# Side-chain replacements in a minibinder against a Rhodococcus TetR family regulator

The target is a putative TetR family transcriptional regulator from Rhodococcus, and the sequence used may cover just one domain. Its site is mostly helical, with a few loop residues, and mixes nonpolar side chains with charged ones.

Target sequence: MTNARARLSRDQWIDAAFEALASHGPGAVAVEKVARTLGSTKGSFYWHFANRDELLQAALDRWEVLATERLISSVEASGEPAEVRLRRLVDAVTTGLAGRRAELELLAGIDHPVVSAAVRRVTERRVAYIVTLLVDLGMDRQKAEHRGVLAYSMYLGQMQLVHSAPDVVPGSGADAHALADEFVSMVLAG

Starting binder, 64 residues: MREKVKELIQELKDEGTAFGRYAADQIEAQLKYVDESISRSSAEIDSALEFIINLAKFILDYLN

Computed backbone of the complex, before any changes:
């Protein structure tokens, strides 16, 4: 009766779950809520997924692609010197933080195994890439590894501040550029 | 190059998906950030715009 409509595709389910994830974090990826958003049913869900965690994983996979693979590939595609590539990375990850509520919510949800695994993969990939850039610039590998952790910590701190105390963090204009300049300077400090 | 970025933003929105809209918002934020760059040279601005174009293209490739 209510299922006289055509069955939605797997990608439509994943996209609706991604919207929930991106807007309110992993706890918002609930089968009944996503089905309601799509005008669909739990029965239709089970054509595509064995359980809620499978849907959550698929939505997280979308986030990981944006958060790591495509970003790093675009930084590397420029062919620019490593210092410029570092600046592009810093600009890219610190710009638009207010619209990245999902990452803050993912860090809060690390008790869930699927979320914890995704956060670990993204963190490891991002830190490893920073280390690669610093080693390319001539930094000793052990020092680069420590500095990569601190650089990533500064990024996470900015993300937290933008959502908890936005007036403290310059969001636009010359002050935002000066903050990014200072970020890069601190990462490269000798 | 700004016109190409705006074109790619629209292509992401035209996907009609939450992922496409989310990505479009990120690219828009990047463009705005570059537009507010008063002290950078023309070459630095062009380099930043090229990066944004590549990022948008790589995201579109994933969507297709």
């Amino acid at each position: 009766m209510t299922n006289a409509r055509a069955r939605l595709s797997r990608d439509q389910w994943i996209d609706a779950a991604f919207e929930a994830l991106a807007s309110h974090g992993p706890g918002a990826v609930a089968v009944e809520k996503v089905a309601r958003t799509l005008g669909s049913t739990k029965g239709s869900f089970y054509w595509h997924f064995a359980n809620r965690d499978e849907l959550l994983q698929a939505a997280l996979d979308r986030w990981e692609v944006l958060a790591t693979e495509r970003l790093i590939s675009s930084v590397e595609a420029s062919g620019e010197p490593a210092e410029v590539r570092l600046r592009r990375l810093v600009d890219a990850v610190t710009t638009g933080l207010a619209g990245r509520r999902a990452e803050l919510e993912l860090l809060a949800g690390i008790d869930h195994p699927v979320v914890s695994a995704a956060v670990r993969r993204v963190t490891e990939r991002r830190v490893a890439y920073i280390v690669t850039l610093l080693v390319d610039l001539g930094m000793d590998r052990q020092k680069a590894e420590h500095r990569g952790v601190l650089a990533y910590s500064m990024y996470l701190g900015q993300m937290q501040l933008v959502h908890s105390a936005p007036d403290v963090v310059p969001g636009s204009g010359a002050d935002a550029h000066a903050l990014a300049d200072e970020f890069v300077s601190m990462v490269l400090a000798g | 190059m700004r016109e190409k970025v705006k074109e790619l933003i629209q292509e992401l929105k035209d996907e009609g998906t939450a992922f496409g809209r989310y990505a479009a918002d990120q690219i828009e934020a990047q463009l705005k950030y570059v537009d507010e760059s008063i002290s950078r040279s023309s070459a630095e601005i062009d380099s930043a715009l090229e990066f944004i174009i590549n990022l948008a293209k790589f995201i579109l490739d994933y969507l297709n």

The binder meets the target mainly through its second and third helices. All structures and changes in binding here are computed, not measured. Each candidate is built from the running best and compared with it.

## 1. E36N+S37Y

Binder Glu36 hydrogen-bonds to the backbone of target Gly173, while neighboring Ser37, in a loop, only grazes target His177. E36N+S37Y is a predicted loss for binding, so the starting design remains the running best.

Tyr37 gains a hydrogen bond to target Asp91 and rests against His177, but Asn36 loses the backbone bond, and binder Gln26 lets go of target Arg100. The bulky ring may shift the fit, though either replacement could be responsible.

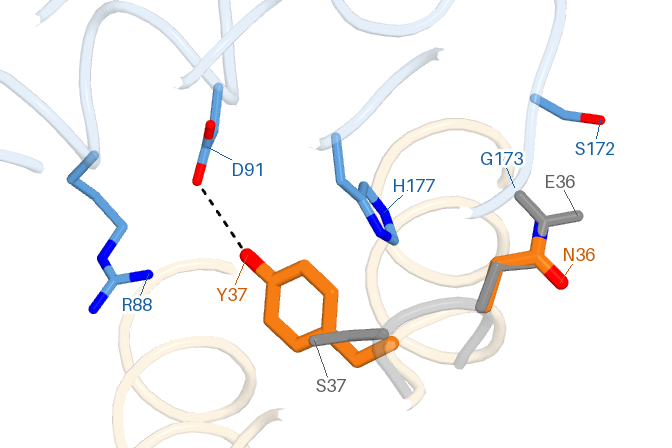
E36N+S37Y near target Asp91, Gly173 and His177, with old side chains in gray, new ones in orange and target residues in blue. Throughout, dashed lines are the polar contacts of just the one model drawn; the discussion ignores those that don't recur across predictions.

## 2. R40L+L55Y

Binder Arg40 sits near the like charge of target Arg87, and Leu55, in the third helix, leans on target Ser74. Applied to this binder, R40L+L55Y is predicted to be about neutral, and it is not kept.

Leu40 has no lasting target contact. Tyr55 reaches target Arg70 and Leu71 and hydrogen-bonds to the backbone of Leu66, while binder Ile59 loses Arg70. The larger ring may simply trade contacts with its neighbor.

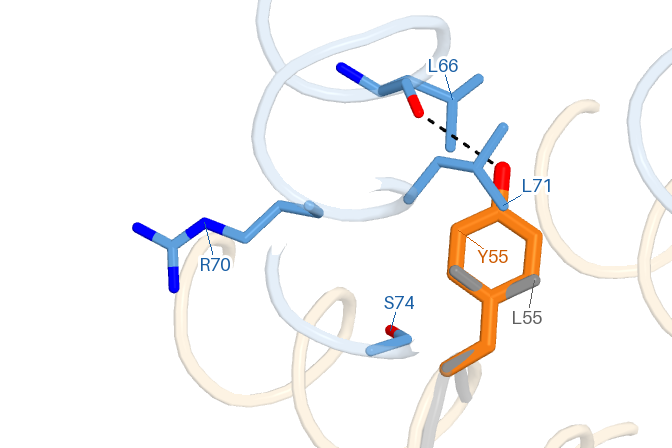
L55Y with target Leu66, Arg70, Leu71 and Ser74.

## 3. A18K+Y62I

Binder Ala18, at the start of the second helix, bonds through its backbone to target Asp15 and touches Glu19. Binder Tyr62 lies against target Val65 and Arg70. Upon A18K+Y62I, the complex is predicted to form far less readily, and both replacements are dropped.

The candidate cannot be placed on the target with confidence, so there are no new contacts to read. Lysine may be too long for a close-fitting spot, or isoleucine may lack the ring's reach.

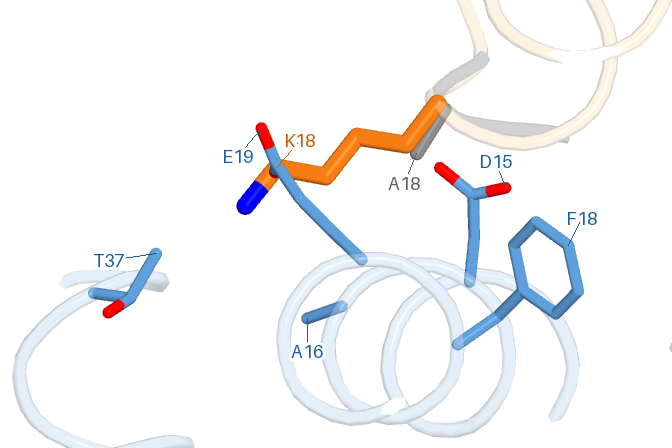
A18K, laid onto the earlier design's pose, near target Asp15, Phe18 and Glu19.

## 4. Y33N+F58Q

Binder Tyr33 hydrogen-bonds to target Asp91 and nestles among Thr95, Ala176 and His177. Binder Phe58 covers target Arg70, Ser73, Ser74 and Ala77. Y33N+F58Q is computed to be roughly binding-neutral and is set aside.

Asn33 retains only Thr95 and a backbone bond to His177. Gln58 stays against the target serines and hydrogen-bonds to Ser74. Apparently neither ring is indispensable, although opposing effects could be cancelling.

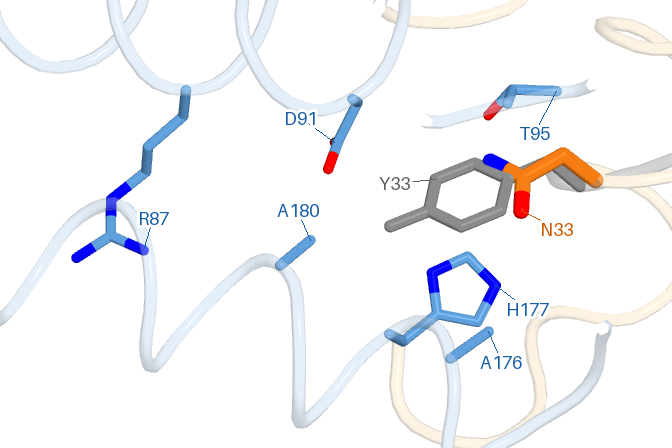
Y33N with target Asp91, Thr95, Ala176 and His177.

## 5. A29L

Binder Ala29, in the second helix, just brushes target Thr95 and Gly96. A29L is predicted to be essentially neutral for binding the target, so alanine stays.

Leucine makes the same glancing contact. Extra nonpolar bulk usually pays when it gets buried, and this side chain seems to find no pocket.

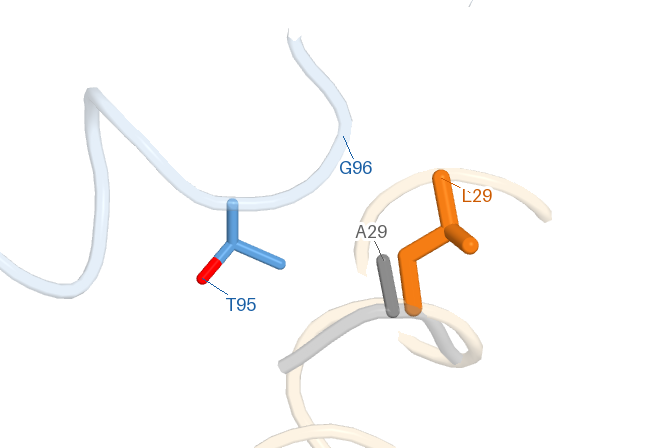
A29L beside target Thr95 and Gly96.

## 6. F19S

Binder Phe19 sets its ring against target Phe18, Arg62 and Leu66, and its backbone bonds to target Asp15. Upon F19S, the modelled complex forms more readily, and this candidate becomes the running best.

Ser19 keeps the backbone bond and adds hydrogen bonds to Asp15 and Arg62. Binder Tyr62 now reaches target Leu66, and Leu55 reaches target Leu71, though some packing near target Ala92, Thr95 and Ala176 is lost. A small hydroxyl probably suits these charged neighbors better than a ring, and may leave the third helix room to settle.

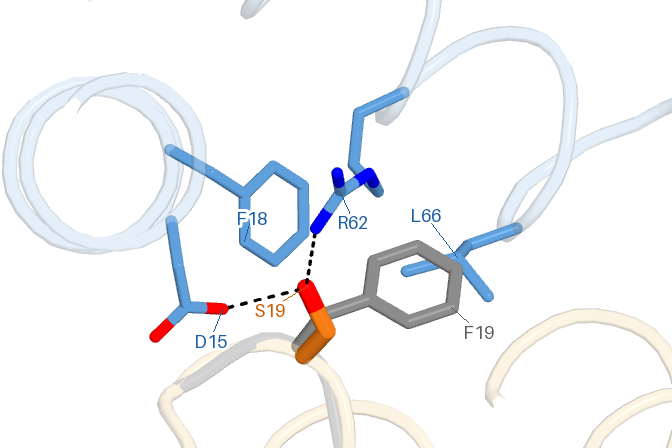
F19S with target Asp15, Phe18, Arg62 and Leu66.

## 7. Y33F+F58L

Binder Tyr33 still hydrogen-bonds to target Asp91 and contacts Thr95 and His177, while Phe58 lies over target Ser73, Ser74 and Ala77. Y33F+F58L is a predicted gain for binding and joins F19S in the running best.

Phe33 gives up the hydrogen bond to Asp91 but stays against it and recovers Ala176. Binder Ala29 closes onto Thr95. Leu58 keeps both target serines and the backbone bond to Arg70. A snugger fit may outweigh the lost bond, but the credit cannot be divided between the replacements.

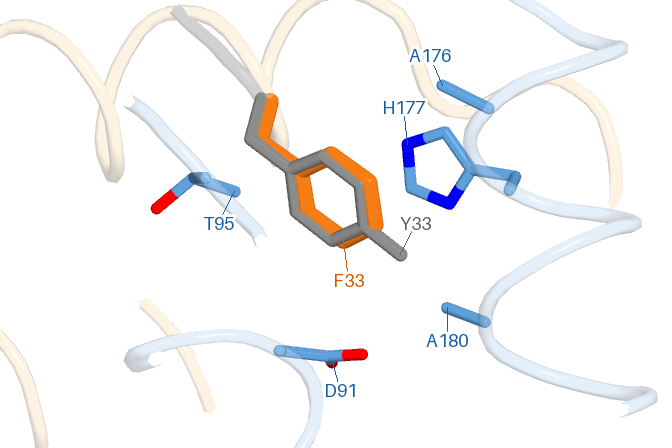
Y33F with target Asp91, Thr95, Ala176 and His177.

## 8. Y62R

Binder Tyr62 now spans target Val65, Leu66 and Arg70. Applied to this binder, Y62R is predicted to be detrimental to binding, and tyrosine is retained.

The new arginine loses Val65 and Leu66 and brings a positive charge close to Arg70. Binder Leu58 also loses its backbone bond to Arg70 and its contact with Ser73. Uncovering the nonpolar patch is a likely cost, perhaps compounded by repulsion.

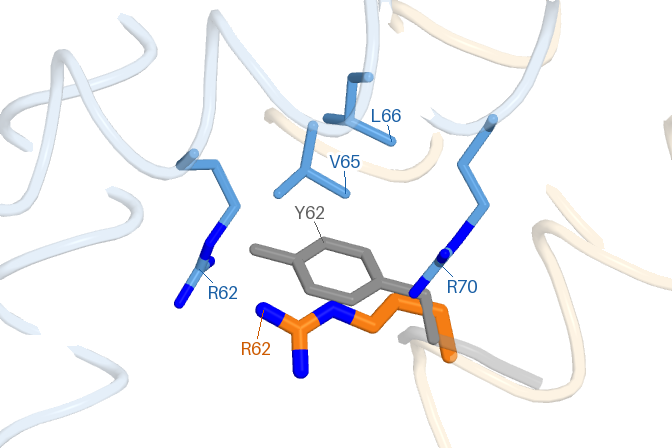
Binder replacement Y62R with target Val65, Leu66 and Arg70.

## 9. S37A+N54T

Binder Ser37 skims target His177, and Asn54, in the third helix, skims target Ser74. Upon S37A+N54T, the complex is expected to form about as readily, leaving the running best unchanged.

Ala37 remains peripheral. Thr54 rests on Ser74, binder Phe51 and Leu55 gain backbone bonds to that serine, and Phe51 regains target Ala92. Binder Ala29 slips off target Thr95, which may offset these additions.

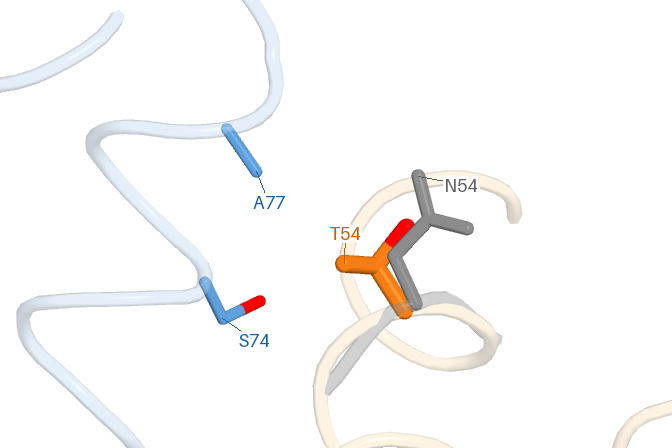
N54T with target Ser74 and Ala77.

## 10. Q26N+K57E

In the running best, binder Gln26 only grazes target Leu66, and Lys57 has no persistent partner on the target. Q26N+K57E is close to binding-neutral in the prediction and is not adopted.

Asn26 hydrogen-bonds to target Arg100, while Glu57 stays out of contact. The new bond may do little more than replace bonds to water.

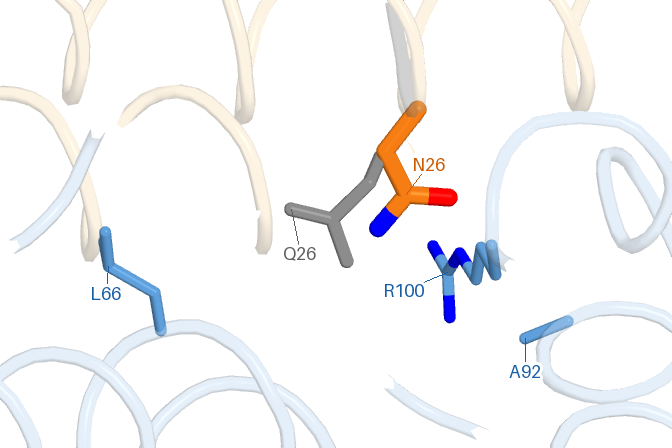
Q26N with target Leu66, Ala92 and Arg100.

## 11. K13R+S37A

Binder Lys13, in the first helix, lies off the interface, and Ser37 is at its rim by target His177. K13R+S37A is predicted to be about neutral for binding the target and is not carried forward.

Neither new side chain gains a contact. Binder Arg40 moves away from target Arg88 and forms a salt bridge with target Asp181, a favorable-looking change that brings no evident benefit.

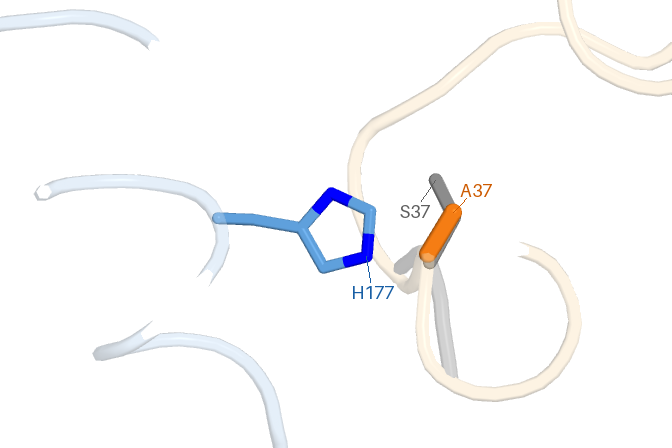
S37A beside target His177.

## 12. E50Q

Binder Glu50 is in the third helix but makes no sustained contact with the target. Upon E50Q, the modelled complex forms about as readily, so glutamate stays.

Gln50 is equally uninvolved. The charge is probably too far from the target for its removal to matter.

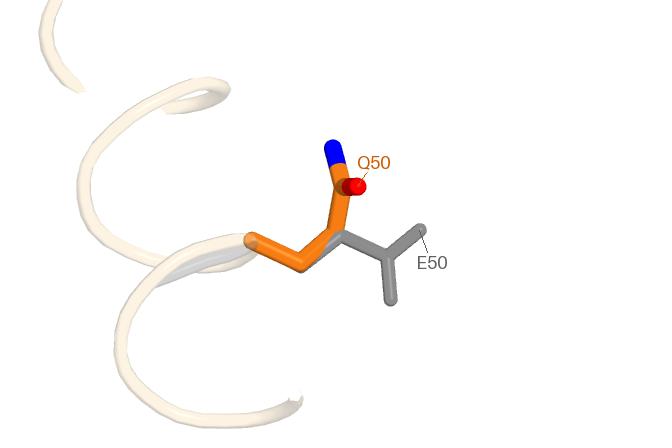
E50Q, with no target residue close enough to be drawn.

## 13. K6V+S37A

Binder Lys6, in the first helix, has no regular target contact, and Ser37 lightly meets target His177. K6V+S37A is computed to be roughly binding-neutral, and the running best stands.

Val6 stays clear of the target, and Ala37 keeps the faint contact. Valine generally suits helices less well than lysine, but no cost shows in predicted binding.

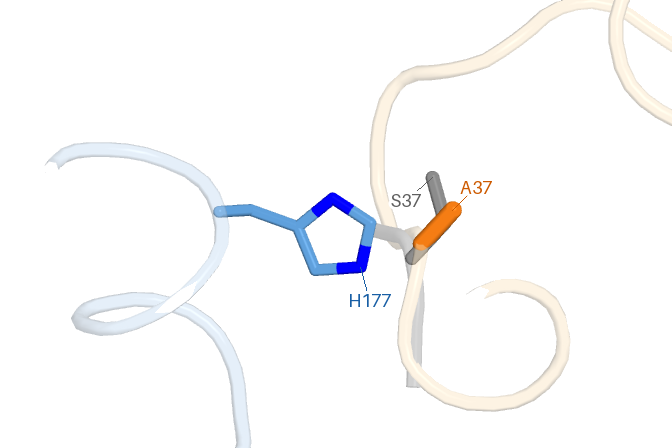
S37A next to target His177.

## 14. S37A

Here binder Ser37, on the fringe of target His177, is replaced alone. Applied to this binder, S37A is predicted to be essentially neutral and is left out.

Binder Arg40 again pairs with target Asp181, this time exchanging target Arg88 for Arg87 as a like-charged neighbor. Ala37 still only brushes His177, suggesting that the serine hydroxyl contributes little.

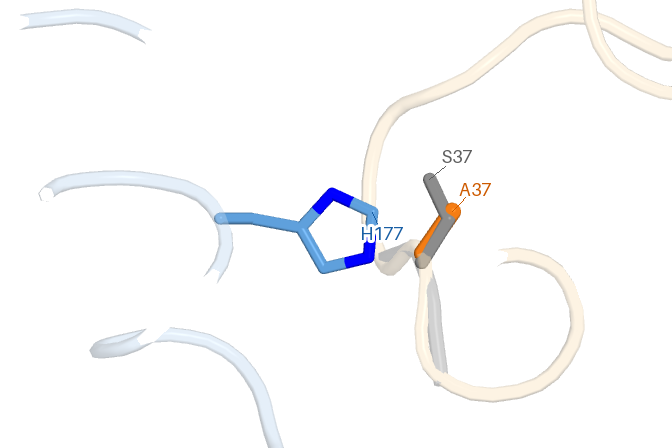
S37A and target His177.

## 15. N54T

Binder Asn54, in slight contact with target Ser74, is also replaced alone. Upon N54T, the complex is predicted to form about as readily, and asparagine is kept.

The changes from candidate 9 recur: closer contact with Ser74, backbone bonds to it from binder Phe51 and Leu55, Phe51 against target Ala92, and binder Ala29 off target Thr95. Threonine therefore seems to cause that rearrangement, without a net benefit.

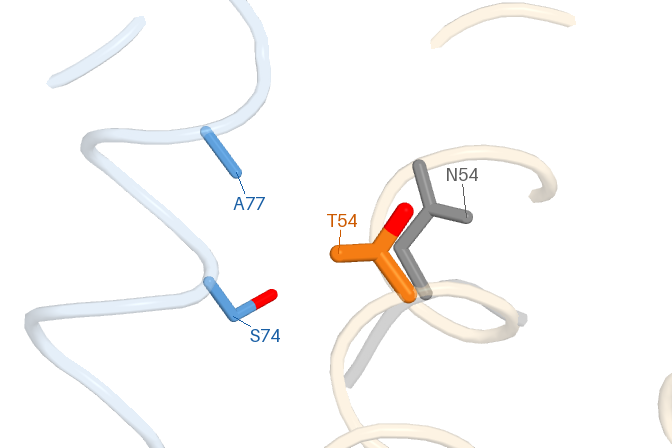
N54T near target Ser74 and Ala77.

## 16. I38T+I52L

Binder Ile38, in a loop, just reaches target Ala174, while Ile52, in the third helix, has no stable target contact. I38T+I52L is expected to be nearly binding-neutral and is not retained.

Thr38 loses the marginal contact, and Leu52 makes none. Neither position appears to supply much of the interface.

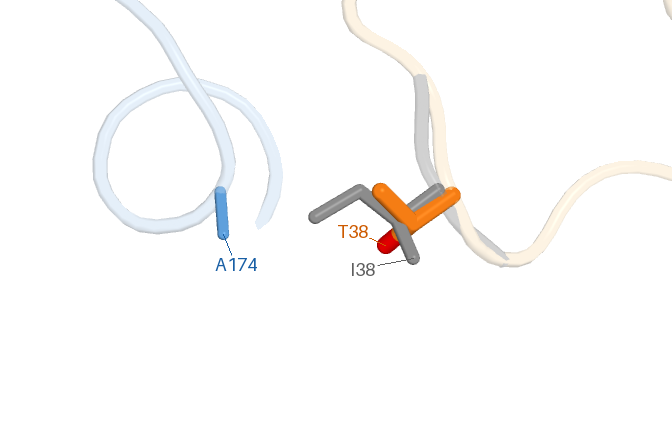
I38T near target Ala174.

## 17. F33L+E36S

Binder Phe33 fits among target Asp91, Thr95, Ala176 and His177. Glu36 lies along target Ser172 and Gly173, bonding to the latter's backbone. F33L+E36S is predicted to be about neutral for binding the target, so the running best is unchanged.

Leu33 loses Ala176 and the backbone bond to His177 but keeps the other contacts, and Ser36 merely touches Gly173. This end of the site seems to accept smaller side chains. It also suggests that losing Glu36's bond does not by itself explain candidate 1.

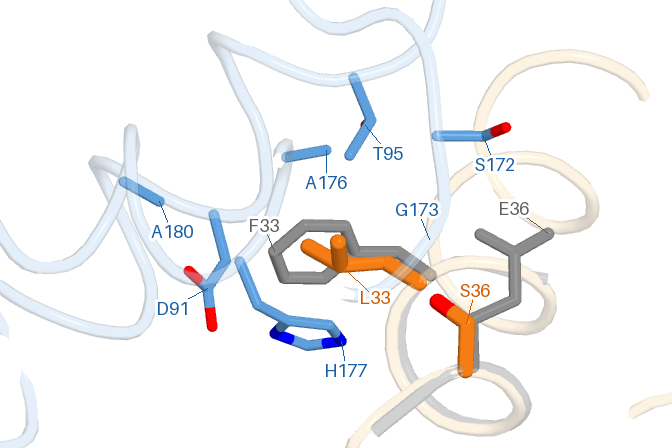
F33L+E36S with target Asp91, Thr95, Ser172, Gly173, Ala176 and His177.

## 18. F51Y+Y62E

Binder Phe51 sits among target Leu71, Ser74, Val75 and Arg88, and Tyr62 covers target Val65, Leu66 and Arg70. Upon F51Y+Y62E, the modelled complex forms much less readily, and the pair is discarded.

Tyr51 exchanges Leu71 for Ala92, and its hydroxyl finds no hydrogen bond on the target. Glu62 keeps Val65 and forms a salt bridge with Arg70 but loses Leu66, while binder Leu58 loses its backbone bond to Arg70. Charge pairing may be a poor substitute for the ring's packing, although F51Y could share the blame.

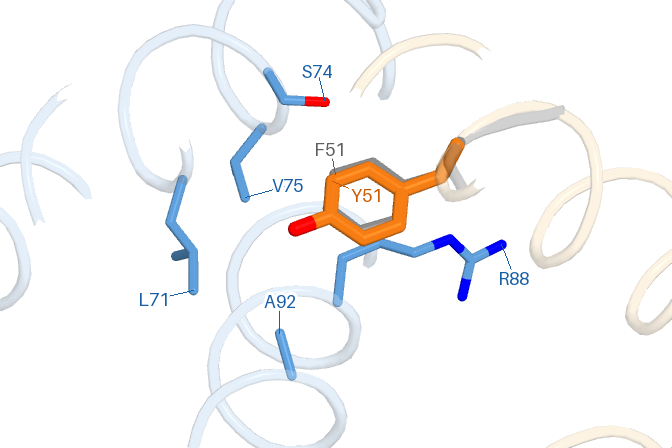
F51Y with target Leu71, Ser74, Val75, Arg88 and Ala92.

## The resulting design

The overall best is candidate 7, carrying F19S+Y33F+F58L. Its predicted binding is far better than that of the starting design, and its interface is modelled with confidence.

Final binder: MREKVKELIQELKDEGTASGRYAADQIEAQLKFVDESISRSSAEIDSALEFIINLAKLILDYLN

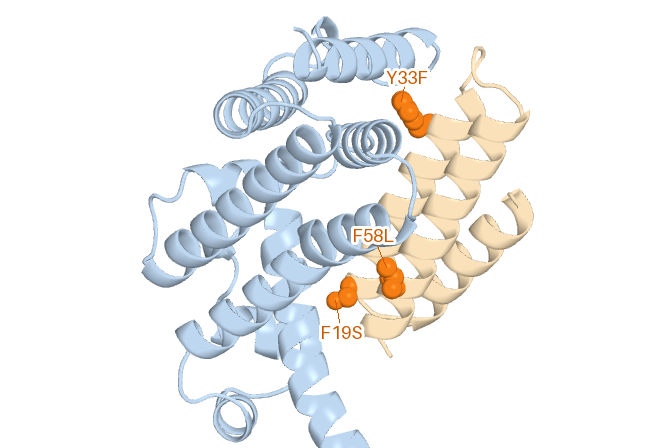
The whole final complex, with the target in pale blue, the binder in pale orange and side chains that differ from the start as orange spheres.

## What this target wants from a binder

At the start of the binder's second helix, the predictions favor serine over phenylalanine at position 19, where it can hydrogen-bond to target Asp15 and Arg62. Around it, binder Ala18 lies close to target Asp15 and Glu19, Arg21 pairs with Glu19, and Tyr22 covers target Phe18, Ala22 and Leu66. The last two were never varied.

In the third helix, they favor keeping Tyr62 across target Val65, Leu66 and Arg70. Every candidate that replaced it has weaker predicted binding, though only arginine was tried alone. Binder Phe51 and Leu55 continue the nonpolar face around target Leu71, and Ser47, also untested, bonds to target Glu80 and Arg88.

Phenylalanine at binder position 33, by target Thr95 and His177, and leucine at 58, over target Ser73 and Ser74, are favored as a pair, although both positions tolerate other residues.

The predictions argue against a charge at binder position 62 and, less certainly because each came with another replacement, against lysine at 18, tyrosine at 51, and asparagine at 36 with tyrosine at 37. Replacements away from the interface make little computed difference, and an added hydrogen bond or salt bridge at the rim is not enough reason to expect tighter binding.